The target was a response regulator receiver domain-containing protein from Bradyrhizobium.

Target sequence: MSQDPFIACIDDDKSVRDAIEGFLKAFGFAVQAFSSAEDFMQSGRLNQTSCLIADVKLPGMSGIQLQQRLTASGQRVPTIFITAFSDPHRRAQALGAGAICFLEKPITKDDLLNCIQLALEQRREGGSS

Starting antibody Fv, numbered sequentially along each chain: VH: QVQLVQSGAEVKKPGASVKVSCKASGYTNLAYNTHWVRQAPGQGLEWVGWIYHFQKDTFYAQKFRGRVTMTRDTSISTAYMELSRLRSDDTAVYYCARSNLGNFPNPFEYWGRGTLVTVSS VL: QAVLTQPPSVSGAPGQRVTISCTGSSSIDEEYFIVHWYQQLPGTAPKLLIYGNNYRSSGVPDRFSGSKSGTSASLAITGLQAEDEADYYCQSYDNDNGDDVFGGGTQLTVL

A model of the two together, with the target as the first chain:
Amino acid sequence: MSQDPFIACIDDDKSVRDAIEGFLKAFGFAVQAFSSAEDFMQSGRLNQTSCLIADVKLPGMSGIQLQQRLTASGQRVPTIFITAFSDPHRRAQALGAGAICFLEKPITKDDLLNCIQLALEQRREGGSS
Amino acid sequence: QVQLVQSGAEVKKPGASVKVSCKASGYTNLAYNTHWVRQAPGQGLEWVGWIYHFQKDTFYAQKFRGRVTMTRDTSISTAYMELSRLRSDDTAVYYCARSNLGNFPNPFEYWGRGTLVTVSS
Amino acid sequence: QAVLTQPPSVSGAPGQRVTISCTGSSSIDEEYFIVHWYQQLPGTAPKLLIYGNNYRSSGVPDRFSGSKSGTSASLAITGLQAEDEADYYCQSYDNDNGDDVFGGGTQLTVL
């Protein structure tokens, strides 16, 4: 009874959304991209999401604020953050709260795939208890 | 289940360094932090910092920056905390701890038994 | 920088109910304030009792419970027993600074 893992991607830049979604679909993942954290939360896909890829800086609720909200409600999803700007404080904040990876743009295909694999492994372990 | 096994007690002189190890059994993937928490005799718990095993990131409480270094060896599932320029008020039991209740930030479900570090002349 | 304040001591007789408070400093955003509780018996490592404000860790009897209102959290122990005599710590993750923060601890005496 294997289910294809679903990956959500959040970025307010359409060209970034299209690029990530296209890459992941071409690699065989089930993926949907969202333009905001709010759209993702209202999508009904939260409980199906095995891995979340989120830009740190988003209009409205930031990626890190989304992580905090999901964590506070007991609905944490394995999360990979991406950012155009290195910020050691935000990096420590995200990783200290349990993010899987914190990646700086431009993102290599190998780094993203390695982080996704790690996120999918953590989802299986967390779900077994 | 995860078990954390720490290295044995240490006696050090002021100015020396100490390196405490924490080996995890019941291995899971690399996506976890090892936290270090100390407790001086008769005192409360004091968080020292963490190391993330996958990306090797570390983060230290302000009080310990410049004196603490956390490292890890993923091939043997072991984390290390090294504290340098020891003072008598560094005498404490040093615990490693790990969260496995991933829906919340850092509930430390698993603790080592602690390593007593005594700093005296 | 978050600070968690606990009373230094509380006491109760066997069978009674006691509560231990944990109050977060004004810098804490109450929407994201999550508290965990630990019991530390003499000479042992801390043991997780309550996580996520009100979830009991495995093996913890239901006479232990947690609650949170705003930036104030509470651990309640009903049916107090002699073996409950221990130190109790609250802890929270400070999202803004990335620190984990412990309260100062509360010594529970069973009379």

Every structure and binding outcome here was predicted by computer, not measured.

## Mutant 1: heavy 102 and 103

Swapped into the starting design, our first reference, heavy p.Gly102Pro + p.Asn103Gly severely impaired predicted binding. Heavy Gly102's backbone hydrogen bond to target Arg76 disappeared, as did heavy Asn103's contact with target Gly74. The replacements found other partners, but the antibody shifted, perhaps because the changes redistributed flexibility in CDR-H3.

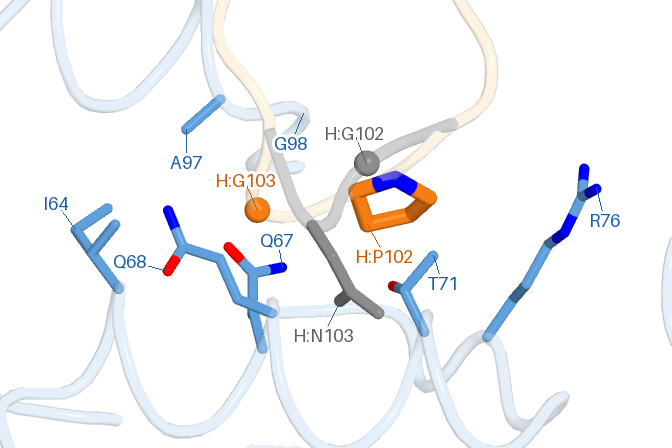
Heavy p.Gly102Pro + p.Asn103Gly near target Gln67, Gln68, Thr71 and Ala97, with old side chains gray, new ones orange and target residues blue. Here and below, any dashes link polar atoms that lie close in one sampled model; some don't hold up in repeat predictions, and the text doesn't count them.

## Mutant 2: heavy 29

Once heavy p.Asn29Phe was introduced, the antibody became a weaker binder in the prediction. The CDR-H1 asparagine had only grazed the target helix around Glu121. Phenylalanine found no lasting partner and the antibody moved, suggesting a poor fit for a bulky ring.

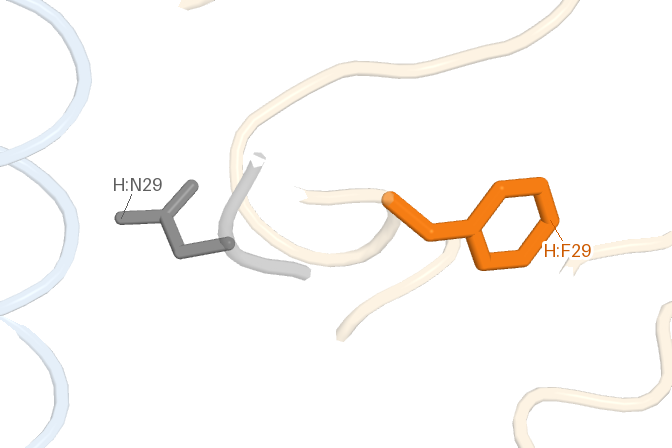
Heavy p.Asn29Phe, with the old binder overlaid on the new pose and no target residue close enough to draw.

## Mutant 3: heavy 31 and light 31

The heavy p.Ala31Leu + light p.Glu31Tyr mutant was expected to bind less avidly than the reference. Light Tyr31 packed against and hydrogen-bonded to target Arg69, where glutamate had merely brushed target Ala72. However, heavy Leu31 lost alanine's backbone hydrogen bond to target Gln122, possibly outweighing that gain.

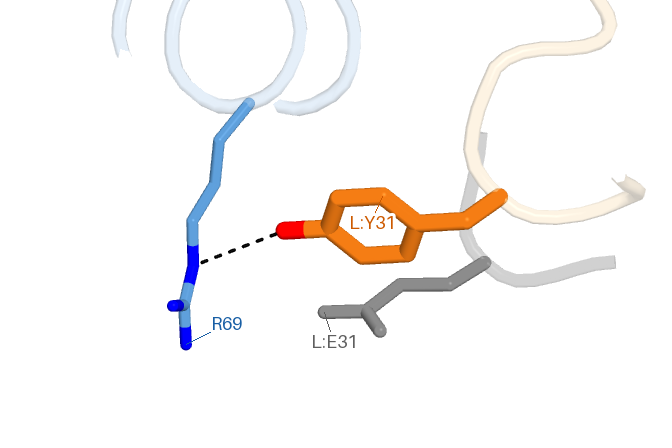
Light p.Glu31Tyr beside target Arg69.

## Mutant 4: heavy 28 and 106

Heavy p.Thr28Lys + p.Asn106Arg likely made a poorer binder than the reference. Lysine lost threonine's faint contact with target Glu125, while arginine kept asparagine's hydrogen bond to the target Gly96 backbone and added packing. These local differences hardly explained the decline, though heavy Asn33 also lost its bond to target Leu95.

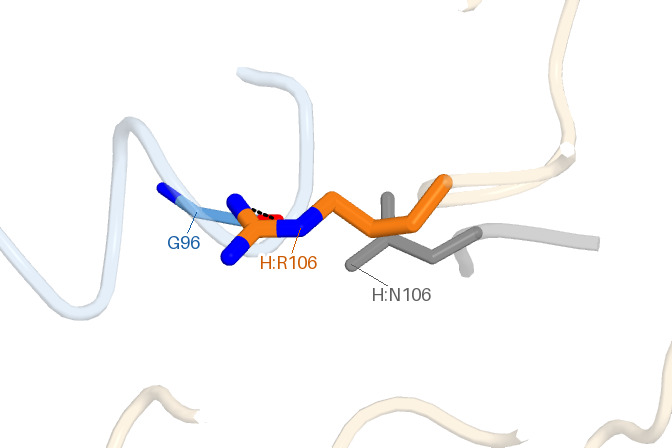
Heavy p.Asn106Arg beside target Gly96.

## Mutant 5: light 95 and 98

Owing to light p.Asn95Tyr + p.Gly98Met, the modelled complex strengthened. In CDR-L3, tyrosine kept asparagine's contacts with target Gln68 and Gln93 and added packing against Gln93 and Ala97. Methionine lay against target His89, Ala92 and Gln93, where glycine had made no steady contact. Covering more of this helical surface probably helped, though neither change was tested alone. This became the reference.

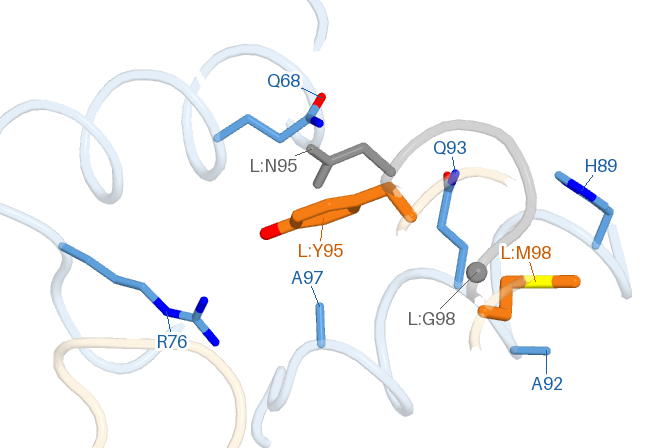
Light p.Asn95Tyr + p.Gly98Met near target Gln68, His89, Ala92, Gln93 and Ala97.

## Mutant 6: heavy 57 and 101

With heavy p.Asp57Tyr + p.Leu101Thr, the antibody was predicted to bind far less avidly. Tyrosine preserved aspartate's packing against target Arg91 and Leu95 but, being uncharged, lost the CDR-H2 salt bridge to Arg91. Threonine hydrogen-bonded to target Gln122, which leucine had only skimmed, but apparently could not compensate.

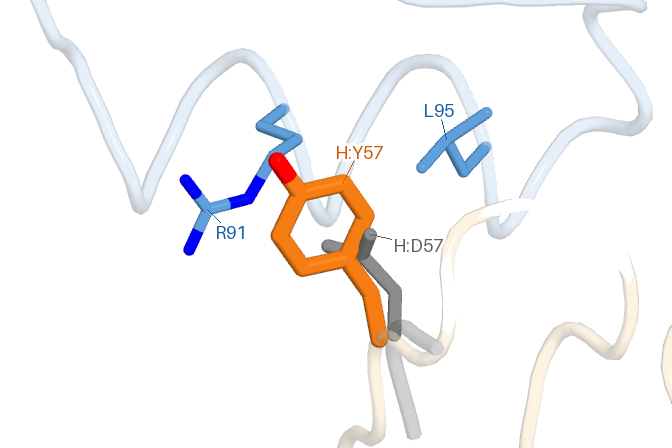
Heavy p.Asp57Tyr beside target Arg91 and Leu95.

## Mutant 7: heavy 103 and light 96

Placed in the reference, heavy p.Asn103Tyr + light p.Asp96Ser sharply impaired computed binding. Tyrosine turned a glancing contact with target Arg76 into packing, while serine, like aspartate, scarcely reached target His89. Neighbouring heavy Gly102 and light Tyr95 lost backbone hydrogen bonds to target Arg76 and Gln93, respectively, so both loops may have been disturbed.

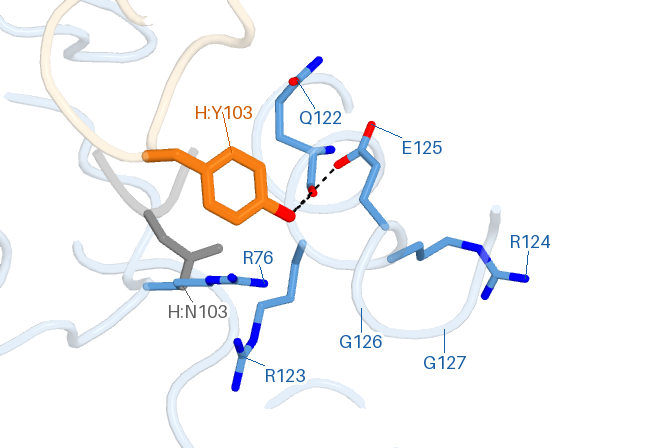
Heavy p.Asn103Tyr near target Arg76 and Gln122 through Gly127.

## Mutant 8: heavy 54 and 102

Once heavy p.Phe54Arg + p.Gly102Ala went in, the antibody became a much weaker predicted binder. Phenylalanine had covered target Cys101, Asn114, Cys115 and Leu118, a largely nonpolar patch that charged arginine hardly engaged. Alanine rested against target Arg76 but lost glycine's backbone bonds to Arg76 and Gln122. The antibody shifted, and either change could have been responsible.

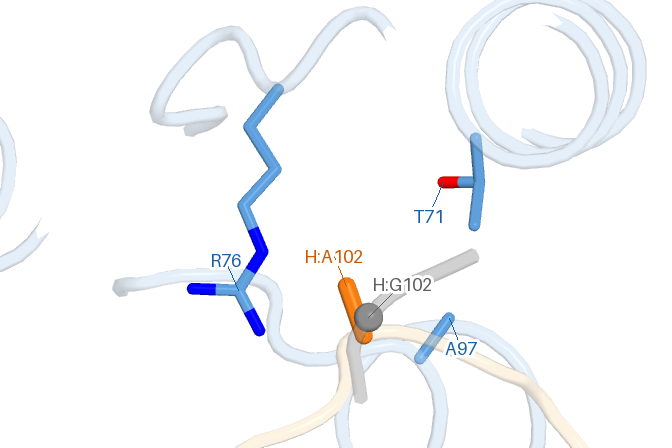
Heavy p.Gly102Ala near target Thr71, Arg76 and Ala97, with the old binder overlaid on the new pose.

## Mutant 9: heavy 29 and 102

The heavy p.Asn29Phe + p.Gly102Pro mutant was expected to bind far less avidly than the reference. Phenylalanine again lost asparagine's loose contact with the helix, and the pose moved. Proline, which has a constrained backbone and no amide hydrogen, traded glycine's hydrogen bonds for packing against target Pro78 and Gln122.

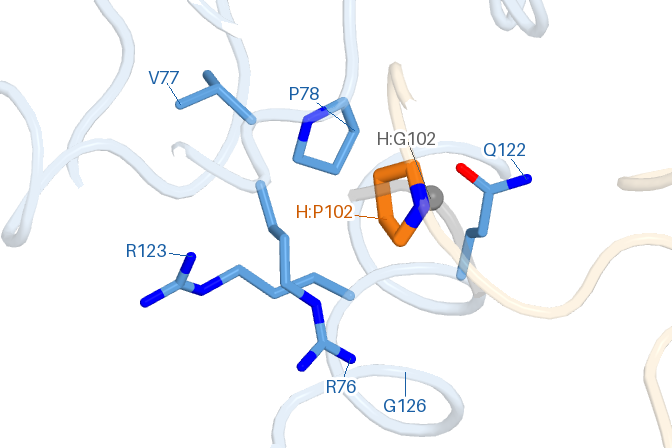
Heavy p.Gly102Pro near target Arg76, Pro78 and Gln122.

## Mutant 10: heavy 54 and light 34

Owing to heavy p.Phe54Tyr + light p.Ile34Val, the predicted complex grew stronger. Tyrosine kept an aromatic ring against target Cys101 and Leu118 while releasing Asn114 and Cys115. The smaller valine retained isoleucine's contact with target Thr71 and added Ala72. Elsewhere, heavy Ala31 engaged target Gln122 and heavy Tyr52 packed against target Ile100, so the benefit may have come from better overall seating. Both changes were carried forward.

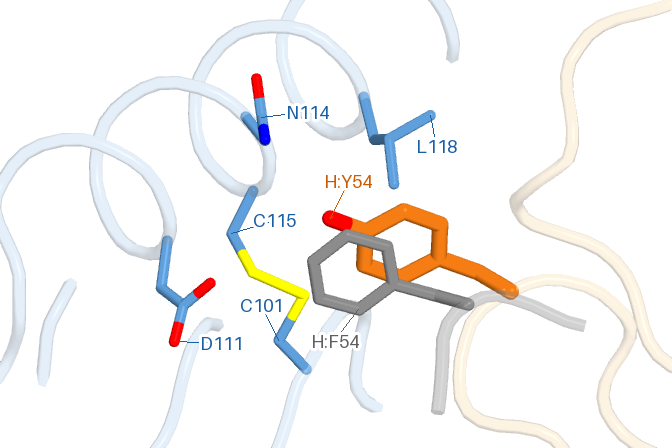
Heavy p.Phe54Tyr near target Cys101, Asn114, Cys115 and Leu118.

## Mutant 11: heavy 29 and 102

With heavy p.Asn29Tyr + p.Gly102Trp, the antibody was computed to bind far less avidly. In the reference, heavy Asn29 now hydrogen-bonded to target Glu121, and heavy Gly102 paired backbone to backbone with target Gly98. Both bonds vanished. Tyrosine found no stable partner, and tryptophan's packing against target Arg76, Gln122, Gly126 and Gly127 seemed a poor substitute.

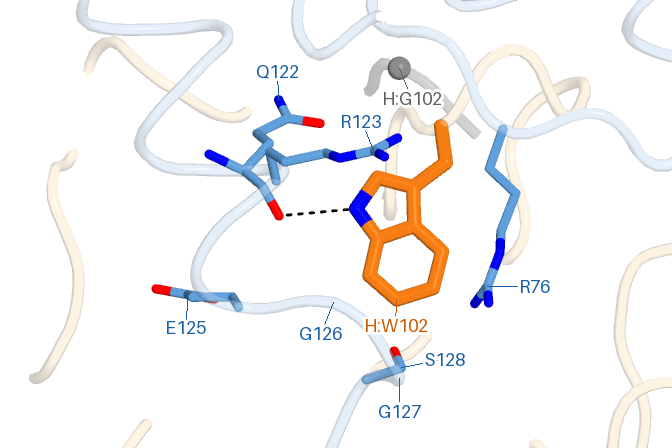
Heavy p.Gly102Trp near target Arg76, Gln122, Gly126 and Gly127.

## Mutant 12: heavy 57 and light 98

Heavy p.Asp57Tyr + light p.Met98Phe gave a far poorer predicted binder than the reference. The salt bridge to target Arg91 disappeared again, and rigid phenylalanine kept methionine's contacts with target His89 and Gln93 but missed Ala92. This repeated setback pointed to the aspartate's charge, although its removal was never tested alone.

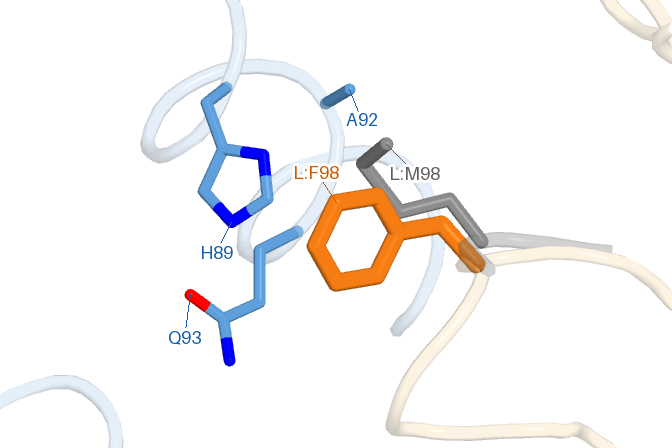
Light p.Met98Phe beside target His89, Ala92 and Gln93.

## Mutant 13: heavy 101

Swapped into the reference, heavy p.Leu101Asn boosted predicted binding. Leucine had simply rested against target Gly98. Asparagine kept that contact, hydrogen-bonded to the target Ala99 backbone, and used its own backbone to bond with target Gln122. An amide of similar size probably suited this exposed backbone better than a hydrocarbon did. This became the reference.

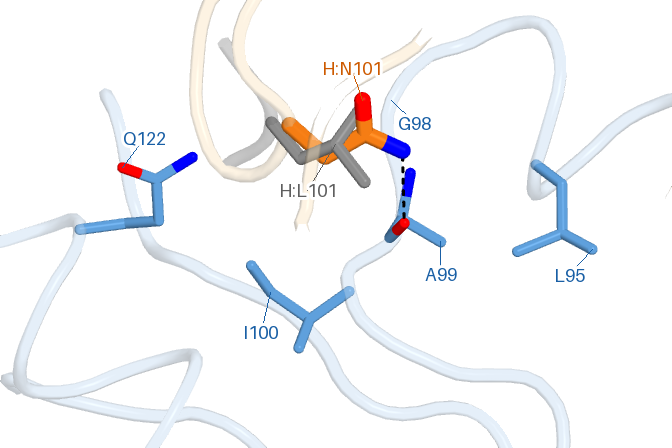
Heavy p.Leu101Asn near target Gly98, Ala99 and Gln122.

## Mutant 14: heavy 102 and 103

Once heavy p.Gly102Pro + p.Asn103Gly was introduced into this newer reference, the antibody became a weaker modelled binder. Proline exchanged the backbone bond to target Gly98 for packing against Gln122. The new glycine bonded to target Thr71, which asparagine had only grazed, but heavy Asn101 lost its hold on target Gly98 and Ala99, plausibly undoing its earlier benefit.

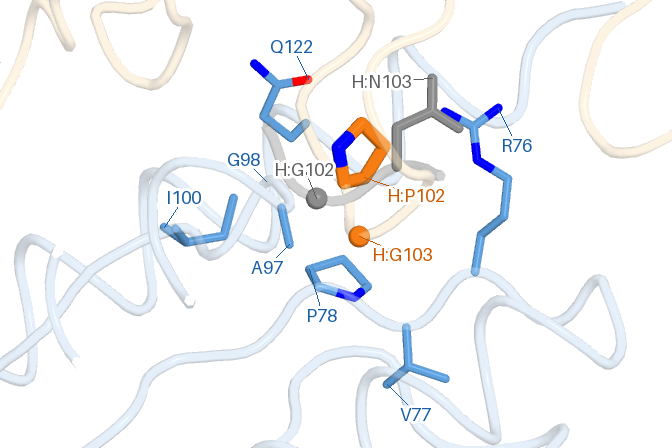
Heavy p.Gly102Pro + p.Asn103Gly near target Arg76, Gly98 and Gln122.

## Mutant 15: heavy 104 and light 93

The heavy p.Phe104Tyr + light p.Tyr93Ile mutant was expected to bind about as well as the reference. Phenylalanine had touched target Thr71, Gly74 and Arg76; tyrosine packed more broadly and hydrogen-bonded to target Thr79 and the Gln75 backbone. Isoleucine kept contact with target Ala97 but lost Gly96 and the hydrogen bond to Gln93's backbone. Gains and losses may have cancelled, and neither change was kept.

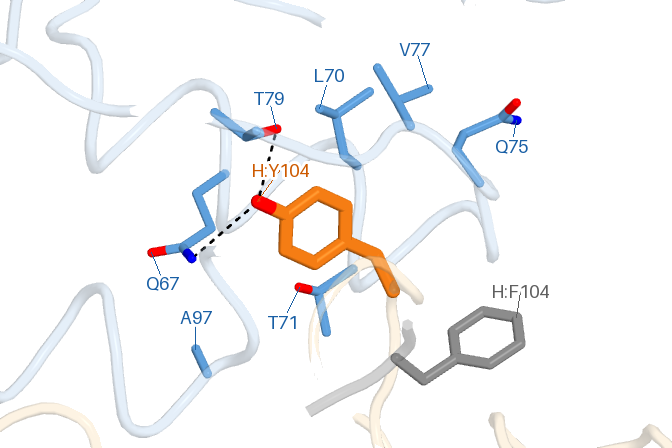
Heavy p.Phe104Tyr near target Gln67, Leu70, Thr71, Gln75 and Thr79.

## What the predictions favored

The best design combined heavy p.Phe54Tyr + p.Leu101Asn with light p.Ile34Val + p.Asn95Tyr + p.Gly98Met. It was predicted to bind far better than the start, with a confidently modelled interface.

Final sequence: VH: QVQLVQSGAEVKKPGASVKVSCKASGYTNLAYNTHWVRQAPGQGLEWVGWIYHYQKDTFYAQKFRGRVTMTRDTSISTAYMELSRLRSDDTAVYYCARSNNGNFPNPFEYWGRGTLVTVSS VL: QAVLTQPPSVSGAPGQRVTISCTGSSSIDEEYFVVHWYQQLPGTAPKLLIYGNNYRSSGVPDRFSGSKSGTSASLAITGLQAEDEADYYCQSYDYDNMDDVFGGGTQLTVL

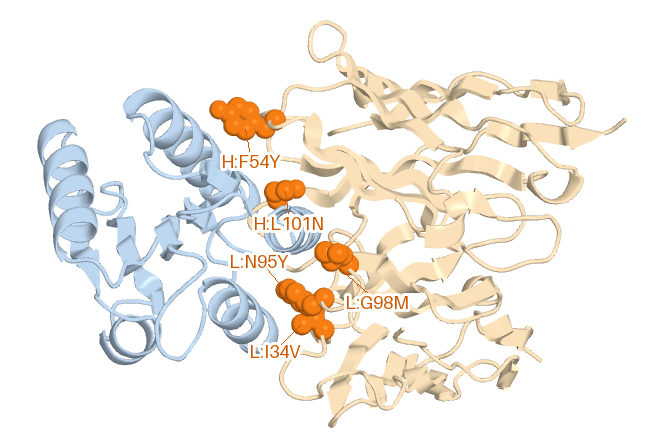
The final complex, with the target pale blue, the binder pale orange and side chains that differ from the start as orange spheres.

The predictions favored broad packing over the target helix from His89 to Ala97, supplied by light Tyr93, Tyr95 and Met98 and heavy Trp50, Tyr52 and Phe59. They also favored an aromatic ring at heavy 54 against target Cys101 and Leu118, alongside a compact nonpolar residue at light 34.

The preferred polar partners were heavy Asp57 for target Arg91, heavy Asn29 for target Glu121, and heavy Asn101 and Gly102 for the target backbone at Gly98 and Ala99.

The predictions argued against aromatic bulk at heavy 29, arginine at heavy 54, losing the acid at heavy 57, and replacing heavy Gly102, where proline, alanine and tryptophan all accompanied declines. Of these warnings, only the first was backed by a change tested alone.